The target was a TIGR04076 family protein.

Target sequence: MKKVKITVMRKACYEDLISKYENPIEHACDVEEGKVYIANGWNRPENFCESAWSTISPFVLALSCGGEDIYDGWMKNKKSAMISCNDGFRPVSFLIEAIDK

Starting antibody Fv, numbered sequentially along its heavy (H:) and light (L:) chains: VH: QVQLQESGPGLVKPSQTLSLTCSFSGFSFTDPAIIIGWIRQPSGKGLEWLAHIWAQGYIHYNPSLKSRLTISKDTSKNQVSLKITSVTAADTAVYFCARWNMNEIAALSWGQGTLVTVSS VL: DIQMTQSTSSLSASVGDRVTITCRASQSIDGYLNWYQQKPGKAVKLLIYWASTLYSGVPSRFSGSGSGTDYTLTISSLQQEDFATYFCQQVDSGPFTFGQGTKLEIK

The predicted pose of the binder on its target:
């Protein structure tokens, strides 16, 4: 299987939704934009958020198996995907790219 | 209990479109770890993987057949469909659907198959 | 495409025999290999995934081994119900290709 590079591209914050619907929180995700993780097939990278992994791992596996052109013409690089975590207030966008070994 | 059953036309004329349906029970096609795939077996020959469709909607086709294949799902009906356009005698085979799981990367449960013959 | 070769198309054996079936990949597949059993009139069954991991409910007389390009399925003591056709499949890279099959017949 190909290795898959996962890059933290963007952290968003929907302050209007937070102020309206979320109770105060003690802790928000502090993952840094530009951080890179390497996945080996289905294996979650060390210290990668389990919740985010649940949303992105199907695409990681697809790309690691040589899949391409996800959603038919979606990505400029056919060996990639752009997937966010499942946080509706503070989503993190991940660029997921198959890399040659 | 996981069960899958294929249904199809039995006989299709050359140049027509072959349509197949996989009906399944015993699991929900909303679990992101589940994949439904199609495999075929020509008489006396080996197995050929055709396509996967993922619960989250990703589709992976066999590149040699991609231009003629369309896979789709109807999650509310527990069905996955496969169409093969412009069929020839080479498309005569038993067609299987199977439930795959991302954890094993394997076809865990198979239907019994349905024979499709392409003939004049 | 990764080609999968099962060099033996038919194999004769007796109940109680130890049987090995081989499968060779045209390039390294890093253990991403499945074994299936096919009987006429019955659904295909998964036996082994990841080259050596026995699927739940499969008898312990089945085992898998191998690495790189060379893989084997072993039946340690053949039973009457084990007469079938056996296929390997690689899942390292799409398209997910199968071997041609090895038919195991009663002697």
């Amino acid at each position: 299987m190909k290795k898959v590079k996962i890059t933290v591209m963007r952290k968003a914050c929907y302050e209007d939704l937070i102020s309206k619907y979320e109770n105060p929180i003690e802790h928000a995700c502090d993952v840094e934009e530009g951080k890179v993780y390497i996945a080996n097939g289905w294996n979650r990278p060390e210290n990668f958020c389990e919740s985010a992994w649940s949303t992105i791992s199907p695409f990681v596996l697809a790309l690691s198996c040589g899949g391409e052109d996800i959603y038919d013409g979606w990505m400029k690089n056919k060996k990639s995907a752009m997937i966010s975590c499942n946080d509706g207030f503070r989503p993190v966008s991940f660029l997921i790219e198959a890399i040659d070994k | 209990q996981v069960q899958l059953q294929e249904s199809g036309p039995g006989l299709v004329k050359p140049s027509q479109t072959l349509s197949l349906t996989c009906s399944f029970s015993g699991f929900s096609f909303t679990d992101p770890a589940i994949i439904i795939g199609w495999i075929r077996q020509p008489s006396g020959k080996g197995l050929e993987w055709l396509a996967h469709i993922w619960a989250q909607g990703y589709i992976h086709y066999n590149p040699s057949l991609k231009s003629r294949l369309t896979i789709s799902k109807d999650t509310s009906k527990n069905q996955v469909s496969l169409k093969i356009t412009s069929v020839t005698a080479a498309d005569t085979a038993v067609y299987f659907c199977a439930r795959w799981n991302m954890n094993e990367i394997a076809a865990l449960s198979w239907g019994q198959g349905t024979l499709v013959t392409v003939s004049s | 495409d990764i080609q999968m070769t099962q060099s033996t198309s038919s194999l004769s054996a007796s109940v109680g025999d130890r049987v090995t079936i081989t499968c060779r990949a045209s390039q390294s597949i890093d253990g991403y290999l499945n074994w299936y059993q096919q009987k006429p009139g019955k659904a295909v069954k998964l036996l082994i995934y990841w080259a050596s991991t026995l699927y739940s409910g499969v008898p312990s007389r089945f085992s898998g081994s191998g690495s790189g390009t060379d893989y084997t399925l072993t039946i340690s003591s053949l039973q009457q119900e084990d007469f079938a056709t056996y296929f390997c499949q690689q899942v390292d890279s799409g398209p997910f290709t199968f071997g041609q099959g090895t038919k195991l017949e009663i002697k």

All structures and effects on binding were computed rather than measured.

## Trial 1: L:Y32W

With L:Y32W in CDR-L1, binding was predicted to be poorer than for the starting design. Neither antibody could be placed reliably on the target, so no contact explained the difference. The starting design remained the template, the best design so far and the basis for the next mutation.

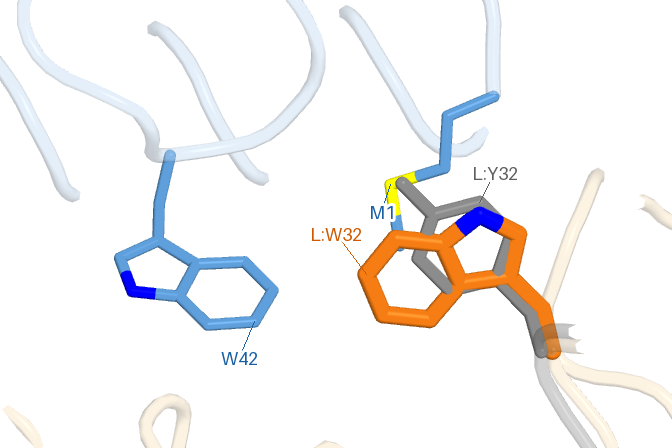
L:Y32W near target M1 and W42, with the old side chain gray, the new one orange and target residues blue. The close-ups each come from a single predicted structure, whose polar contacts are dashed; some don't hold up in repeat predictions, and the text doesn't count them.

## Trial 2: H:Q56V/H:N103E

Next to the template, H:Q56V/H:N103E was predicted to bind better, and a well-defined complex emerged. In CDR-H2, H:V56 lay against target P58 and F59, with its backbone hydrogen-bonded to target Y71. In CDR-H3, H:E103 rested on target W42. Valine plausibly suited that nonpolar helical surface better than glutamine, although neither mutation was tested alone. Both entered the template.

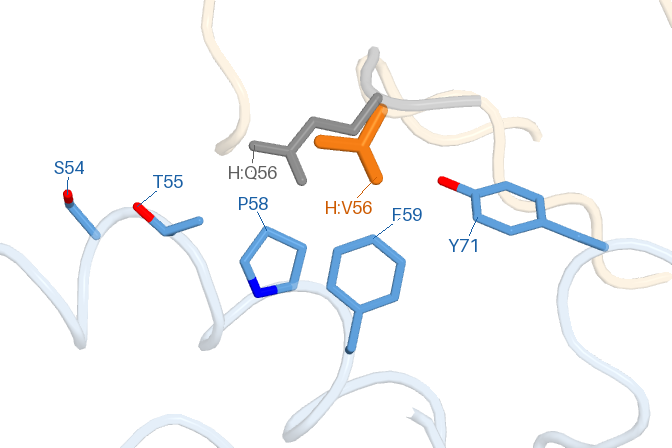
H:Q56V with target P58, F59 and Y71.

## Trial 3: H:V56T/H:M102R/L:V91T

Predicted binding by H:V56T/H:M102R/L:V91T trailed far behind the template's. H:V56 had covered target P58 and F59, H:M102 had met target P58 and L61, and L:V91 had only grazed target M1 and C65. The variant had no dependable binding mode. A hydroxyl and a positive charge may have been unwelcome along this helix, but their effects could not be separated.

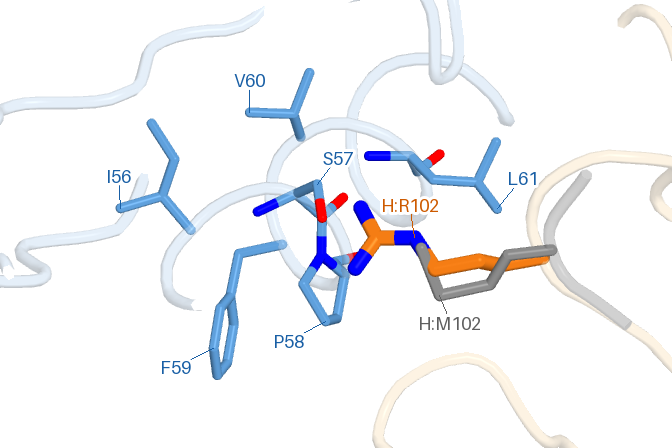
H:M102R overlaid on the template's pose, near target S57, P58 and L61.

## Trial 4: L:V91L

L:V91L, in CDR-L3, was modelled as an affinity-reducing change. The valine had made only marginal contact with target M1 and C65, yet with leucine the antibody's placement became uncertain. Such slight contacts hardly explained the loss; perhaps the longer side chain disturbed the loop itself.

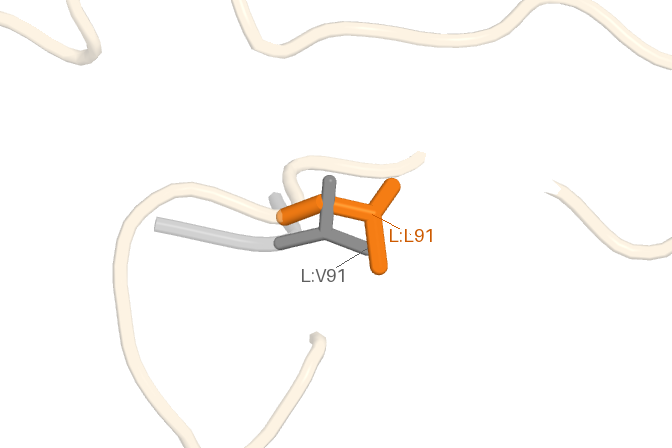
L:V91L, with no target residue close enough to be drawn.

## Trial 5: H:H60I/H:M102I

H:H60I/H:M102I was expected to disfavor complex formation strongly. H:H60 had brushed target C65 and G67, while H:M102 had leaned on target P58 and L61. No reliable arrangement remained. Isoleucine branches near the backbone and might have fitted poorly where flexible methionine had been, though the pair left the cause open.

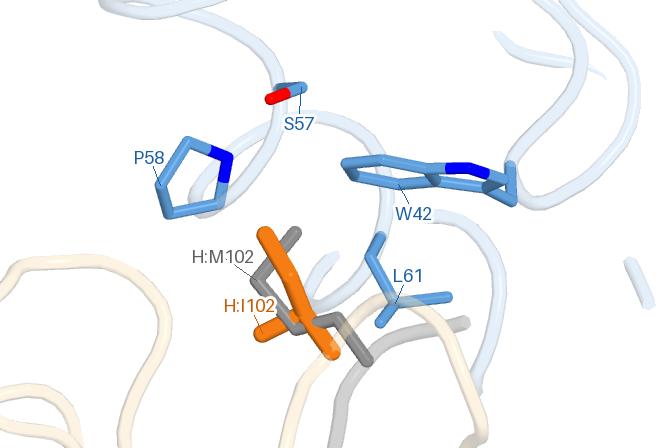
H:M102I with target W42, S57, P58 and L61.

## Trial 6: H:V56A

With H:V56A, the prediction was for poorer binding. Valine had supplied nonpolar contact with target P58 and F59 alongside its backbone hydrogen bond to target Y71, whereas the alanine variant could not be positioned with confidence. Since alanine keeps the same backbone groups, the two missing methyl groups were the likely cause.

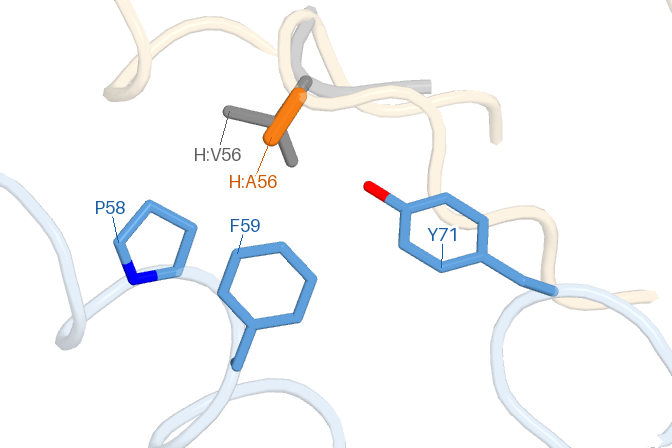
H:V56A beside target P58, F59 and Y71.

## Trial 7: L:D30N/L:Y32F/L:G94R

Compared with the template, L:D30N/L:Y32F/L:G94R was computed to bind far worse. L:Y32 had sat against target M1, with L:D30 just within reach, and L:G94 had shared a backbone hydrogen bond with target C65. The variant's complex was poorly defined, and the lost acid, lost hydroxyl or added arginine could each have contributed.

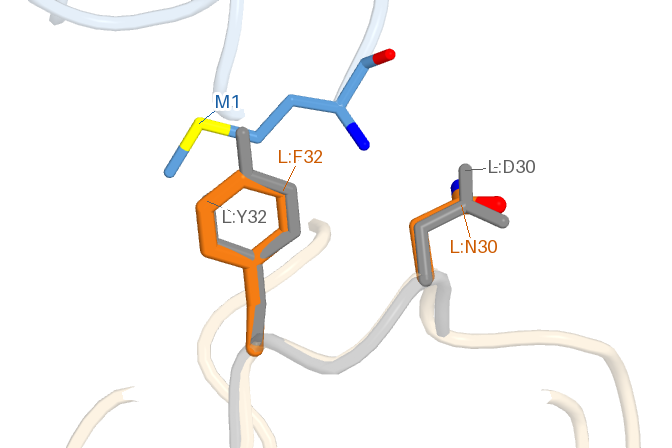
L:Y32F and L:D30N overlaid on the template's pose, near target M1.

## Trial 8: H:M102Y/L:Y32R/L:D92T

Modelled binding by H:M102Y/L:Y32R/L:D92T fell far short of the template's. The mutations replaced the methionine against target P58 and L61 and two residues holding target M1: L:Y32 through packing and L:D92 through a hydrogen bond to its backbone. With both patches altered and no trustworthy pose, no single mutation could be blamed.

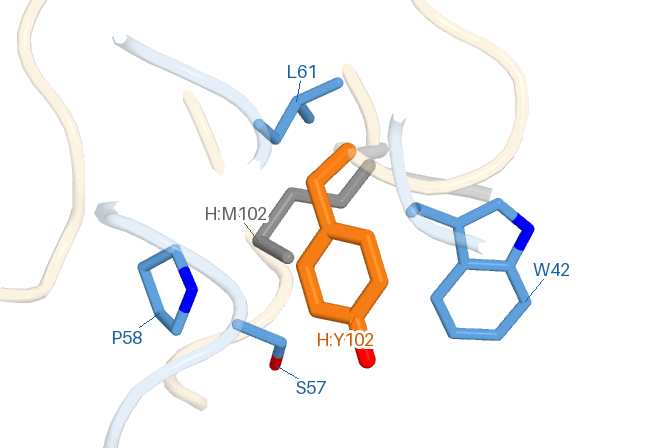
H:M102Y superimposed on the template's pose, with target W42, S57, P58 and L61.

## Trial 9: H:G57M

H:G57M was predicted to be affinity-neutral. Glycine and methionine alike only skimmed target Y71, suggesting that the added side chain found little to bury at this point in CDR-H2. The template kept its glycine.

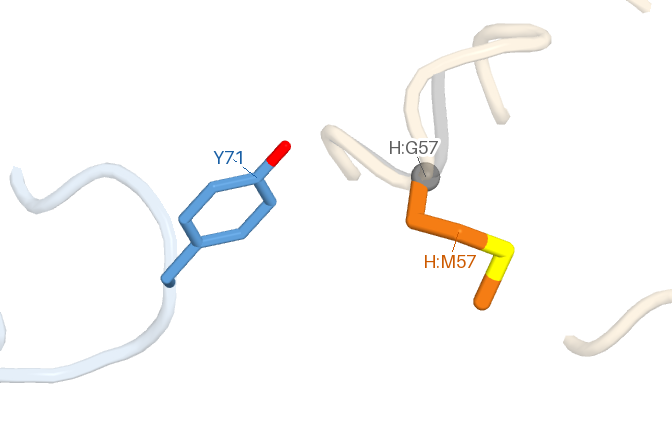
H:G57M near target Y71.

## Trial 10: H:E103W

H:E103W was predicted to disfavor complex formation. Glutamate had rested against target W42, and although two tryptophans can stack, the variant gave no convincing pose. The large indole may have lacked room, or the negative charge may have been useful.

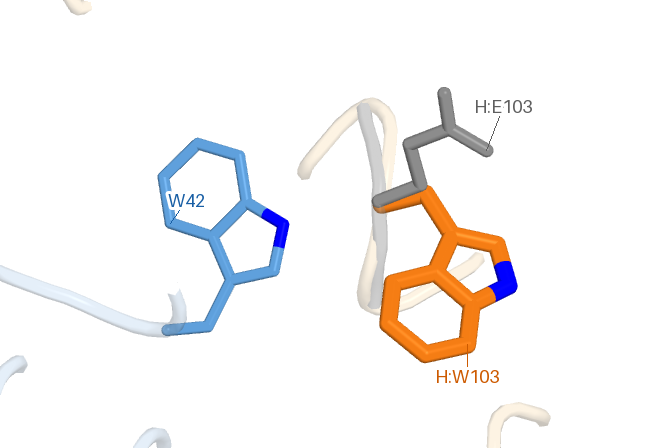
H:E103W beside target W42.

## Trial 11: L:G94Y

With L:G94Y, binding was expected to be far better. Tyrosine preserved the backbone-to-backbone hydrogen bond between CDR-L3 and target C65 and added packing against that same cysteine. Elsewhere, H:Y58 gained a hydrogen bond to the backbone of target E68. The ring probably helped by burying surface around an existing anchor, and the mutation was carried forward.

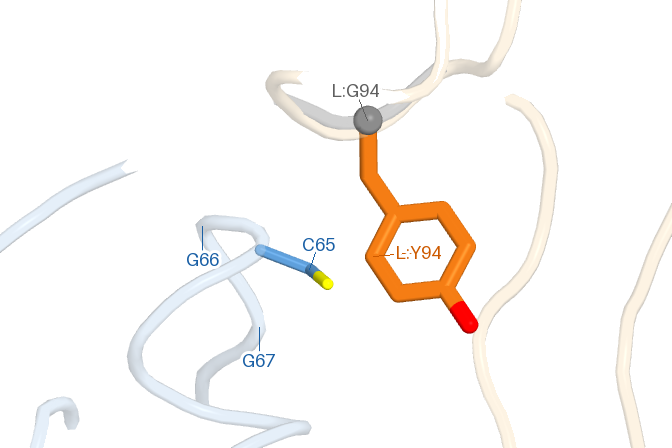
L:G94Y with target C65, G66 and G67.

## Trial 12: L:D92K

Next to the updated template, L:D92K was predicted to bind far worse. Aspartate had hydrogen-bonded to the backbone of target M1, and with lysine no binding mode was clear. Lysine's charged side chain cannot accept a hydrogen bond, and it may also have been repelled by the target's amino terminus and nearby K101.

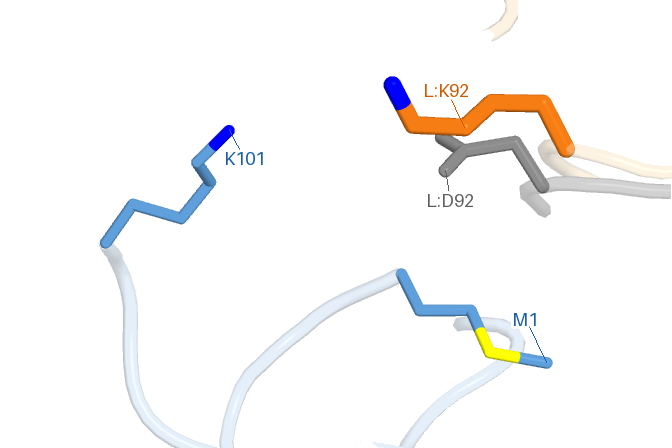
L:D92K with target M1 and K101.

## Trial 13: H:Y58I

Predicted binding by H:Y58I surpassed the template's. Tyrosine had contacted target A62, G67 and I70 and hydrogen-bonded to the backbone of target E68. Isoleucine kept A62 and I70, gave up the other two and reached target F59, while H:H60 settled against G67. A compact fit in this hydrophobic patch apparently outweighed the hydrogen bond. H:Y58I joined the template.

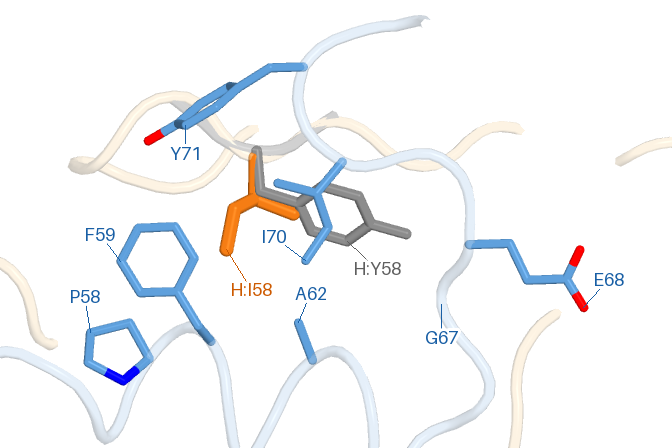
H:Y58I among target F59, A62, G67, E68 and I70.

## Trial 14: H:V56M/H:M102W

H:V56M/H:M102W sharply reduced computed affinity. H:M56 extended beyond valine's partners to target A62 and I70, while H:W102 kept methionine's contacts with target S57, P58 and L61 but lost W42.

The pose also shifted. H:P32, H:I58 and L:Y32 gained target F59, G67 and W42, respectively, while H:W54, H:I58 and H:H60 lost target P58, F59 and G67. The added bulk seemed to have displaced CDR-H2, at a cost the new contacts did not repay.

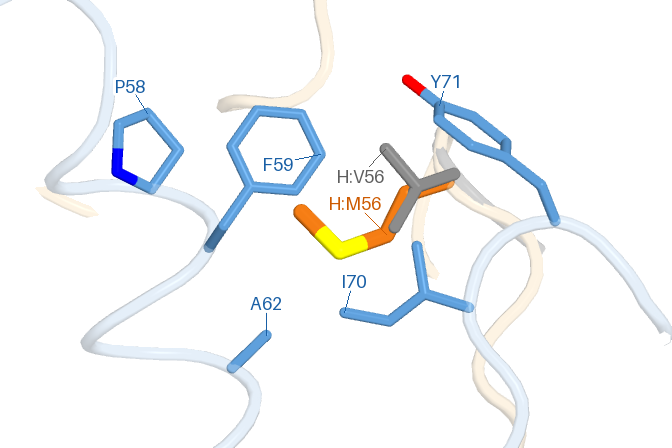
H:V56M with the old binder laid onto the new pose, near target P58, F59, A62, I70 and Y71.

## Trial 15: H:W54F/H:H60I/H:M102E

H:W54F/H:H60I/H:M102E was predicted to favor complex formation. H:F54 retained tryptophan's contacts with target P58, L61 and A62, and H:I60 kept target G67 but lost A62. H:E102 exchanged methionine's packing against target W42, S57, P58 and L61 for a hydrogen bond to S57. H:I58 also gained target P58.

All three mutations entered the template, with none isolated as the cause. H:102 evidently did not have to be hydrophobic, and the tolerance of H:H60I here cast suspicion on H:M102I in trial 5, albeit in a different background.

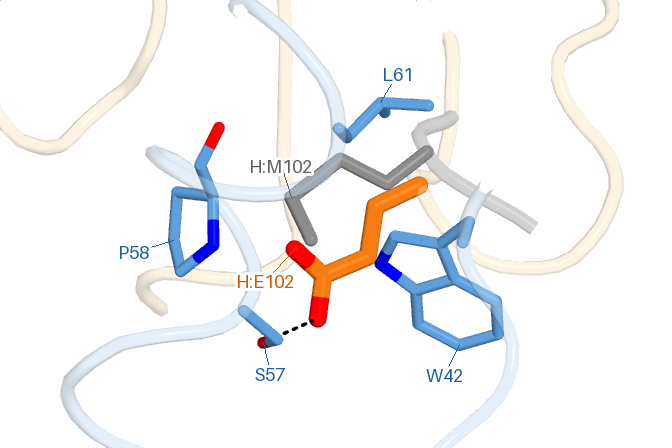
H:M102E with target W42, S57, P58 and L61.

## Trial 16: H:F54L/L:S93Q

With H:F54L/L:S93Q, modelled binding was poorer. Leucine held target P58 but no longer reached L61 or A62, while either residue at L:93 merely grazed target C65. New contacts from H:I58 to target Y71 and L:Y94 to target G67 did not compensate. Loss of the aromatic ring was the likelier cause, though it was not tested alone.

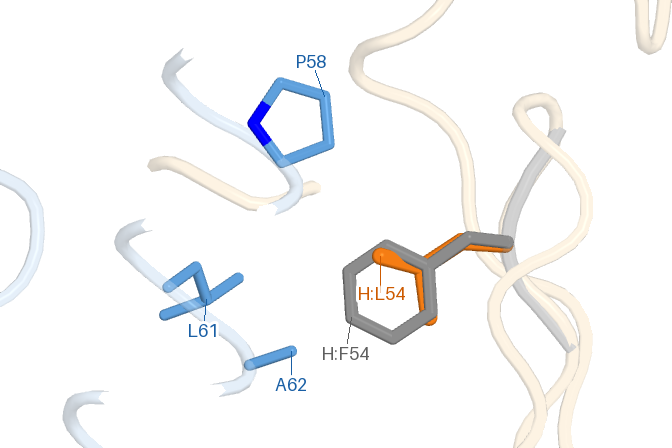
H:F54L with target P58, L61 and A62.

## Trial 17: H:I59K

H:I59K was predicted to bind about as well as the template. Neither side chain made persistent contact with the target, suggesting that this position faced away from the surface its CDR-H2 neighbors engaged. The mutation was not kept.

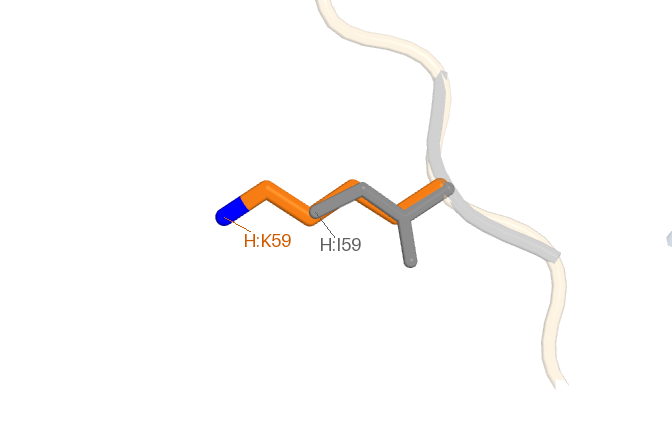
H:I59K, with no target residue near enough to be shown.

## The best design and what the target favored

The best design came from trial 15 and was predicted to bind far better than the start, with a confidently modelled interface. It carried H:W54F/H:Q56V/H:Y58I/H:H60I/H:M102E/H:N103E/L:G94Y.

Final sequence: VH: QVQLQESGPGLVKPSQTLSLTCSFSGFSFTDPAIIIGWIRQPSGKGLEWLAHIFAVGIIIYNPSLKSRLTISKDTSKNQVSLKITSVTAADTAVYFCARWNEEEIAALSWGQGTLVTVSS VL: DIQMTQSTSSLSASVGDRVTITCRASQSIDGYLNWYQQKPGKAVKLLIYWASTLYSGVPSRFSGSGSGTDYTLTISSLQQEDFATYFCQQVDSYPFTFGQGTKLEIK

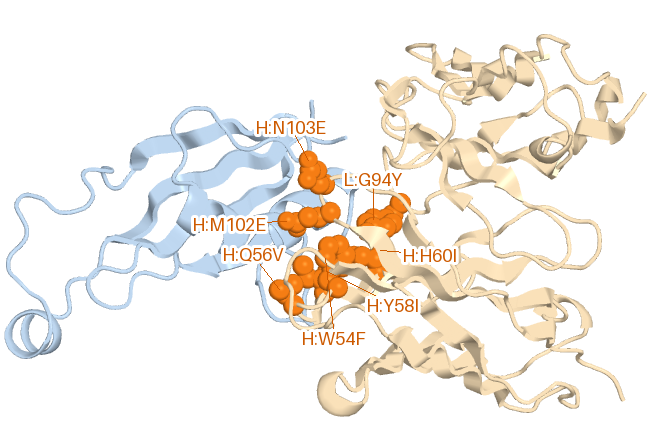
The whole final complex, with the target pale blue, the binder pale orange and side chains differing from the start as orange spheres.

The predictions favored a closely fitted hydrophobic CDR-H2 against the target helix bearing P58, F59, L61 and A62. That meant an aromatic ring at H:54, valine at H:56 with its backbone bonded to target Y71, and isoleucine at H:58 reaching target I70, with H:I60 alongside on target G67. In CDR-H3, the preferred combination had glutamates at H:102 and H:103, meeting target S57 and W42, while H:I105 bridged target M1 and L61.

On the light chain, they favored aromatics around target C65, with L:Y94 adding packing to a backbone hydrogen bond and L:F96 beside it. The target's termini were held by L:Y32 and two acids: L:D92 bonded to the backbone of target M1, and L:D30 formed a salt bridge with target K101.

The predictions argued against lysine at L:92, alanine at H:56, tryptophan at H:103 or L:32, and leucine at L:91. Less directly, combined mutations warned against losing the ring at H:54 or crowding H:56 and H:102 with bulky side chains.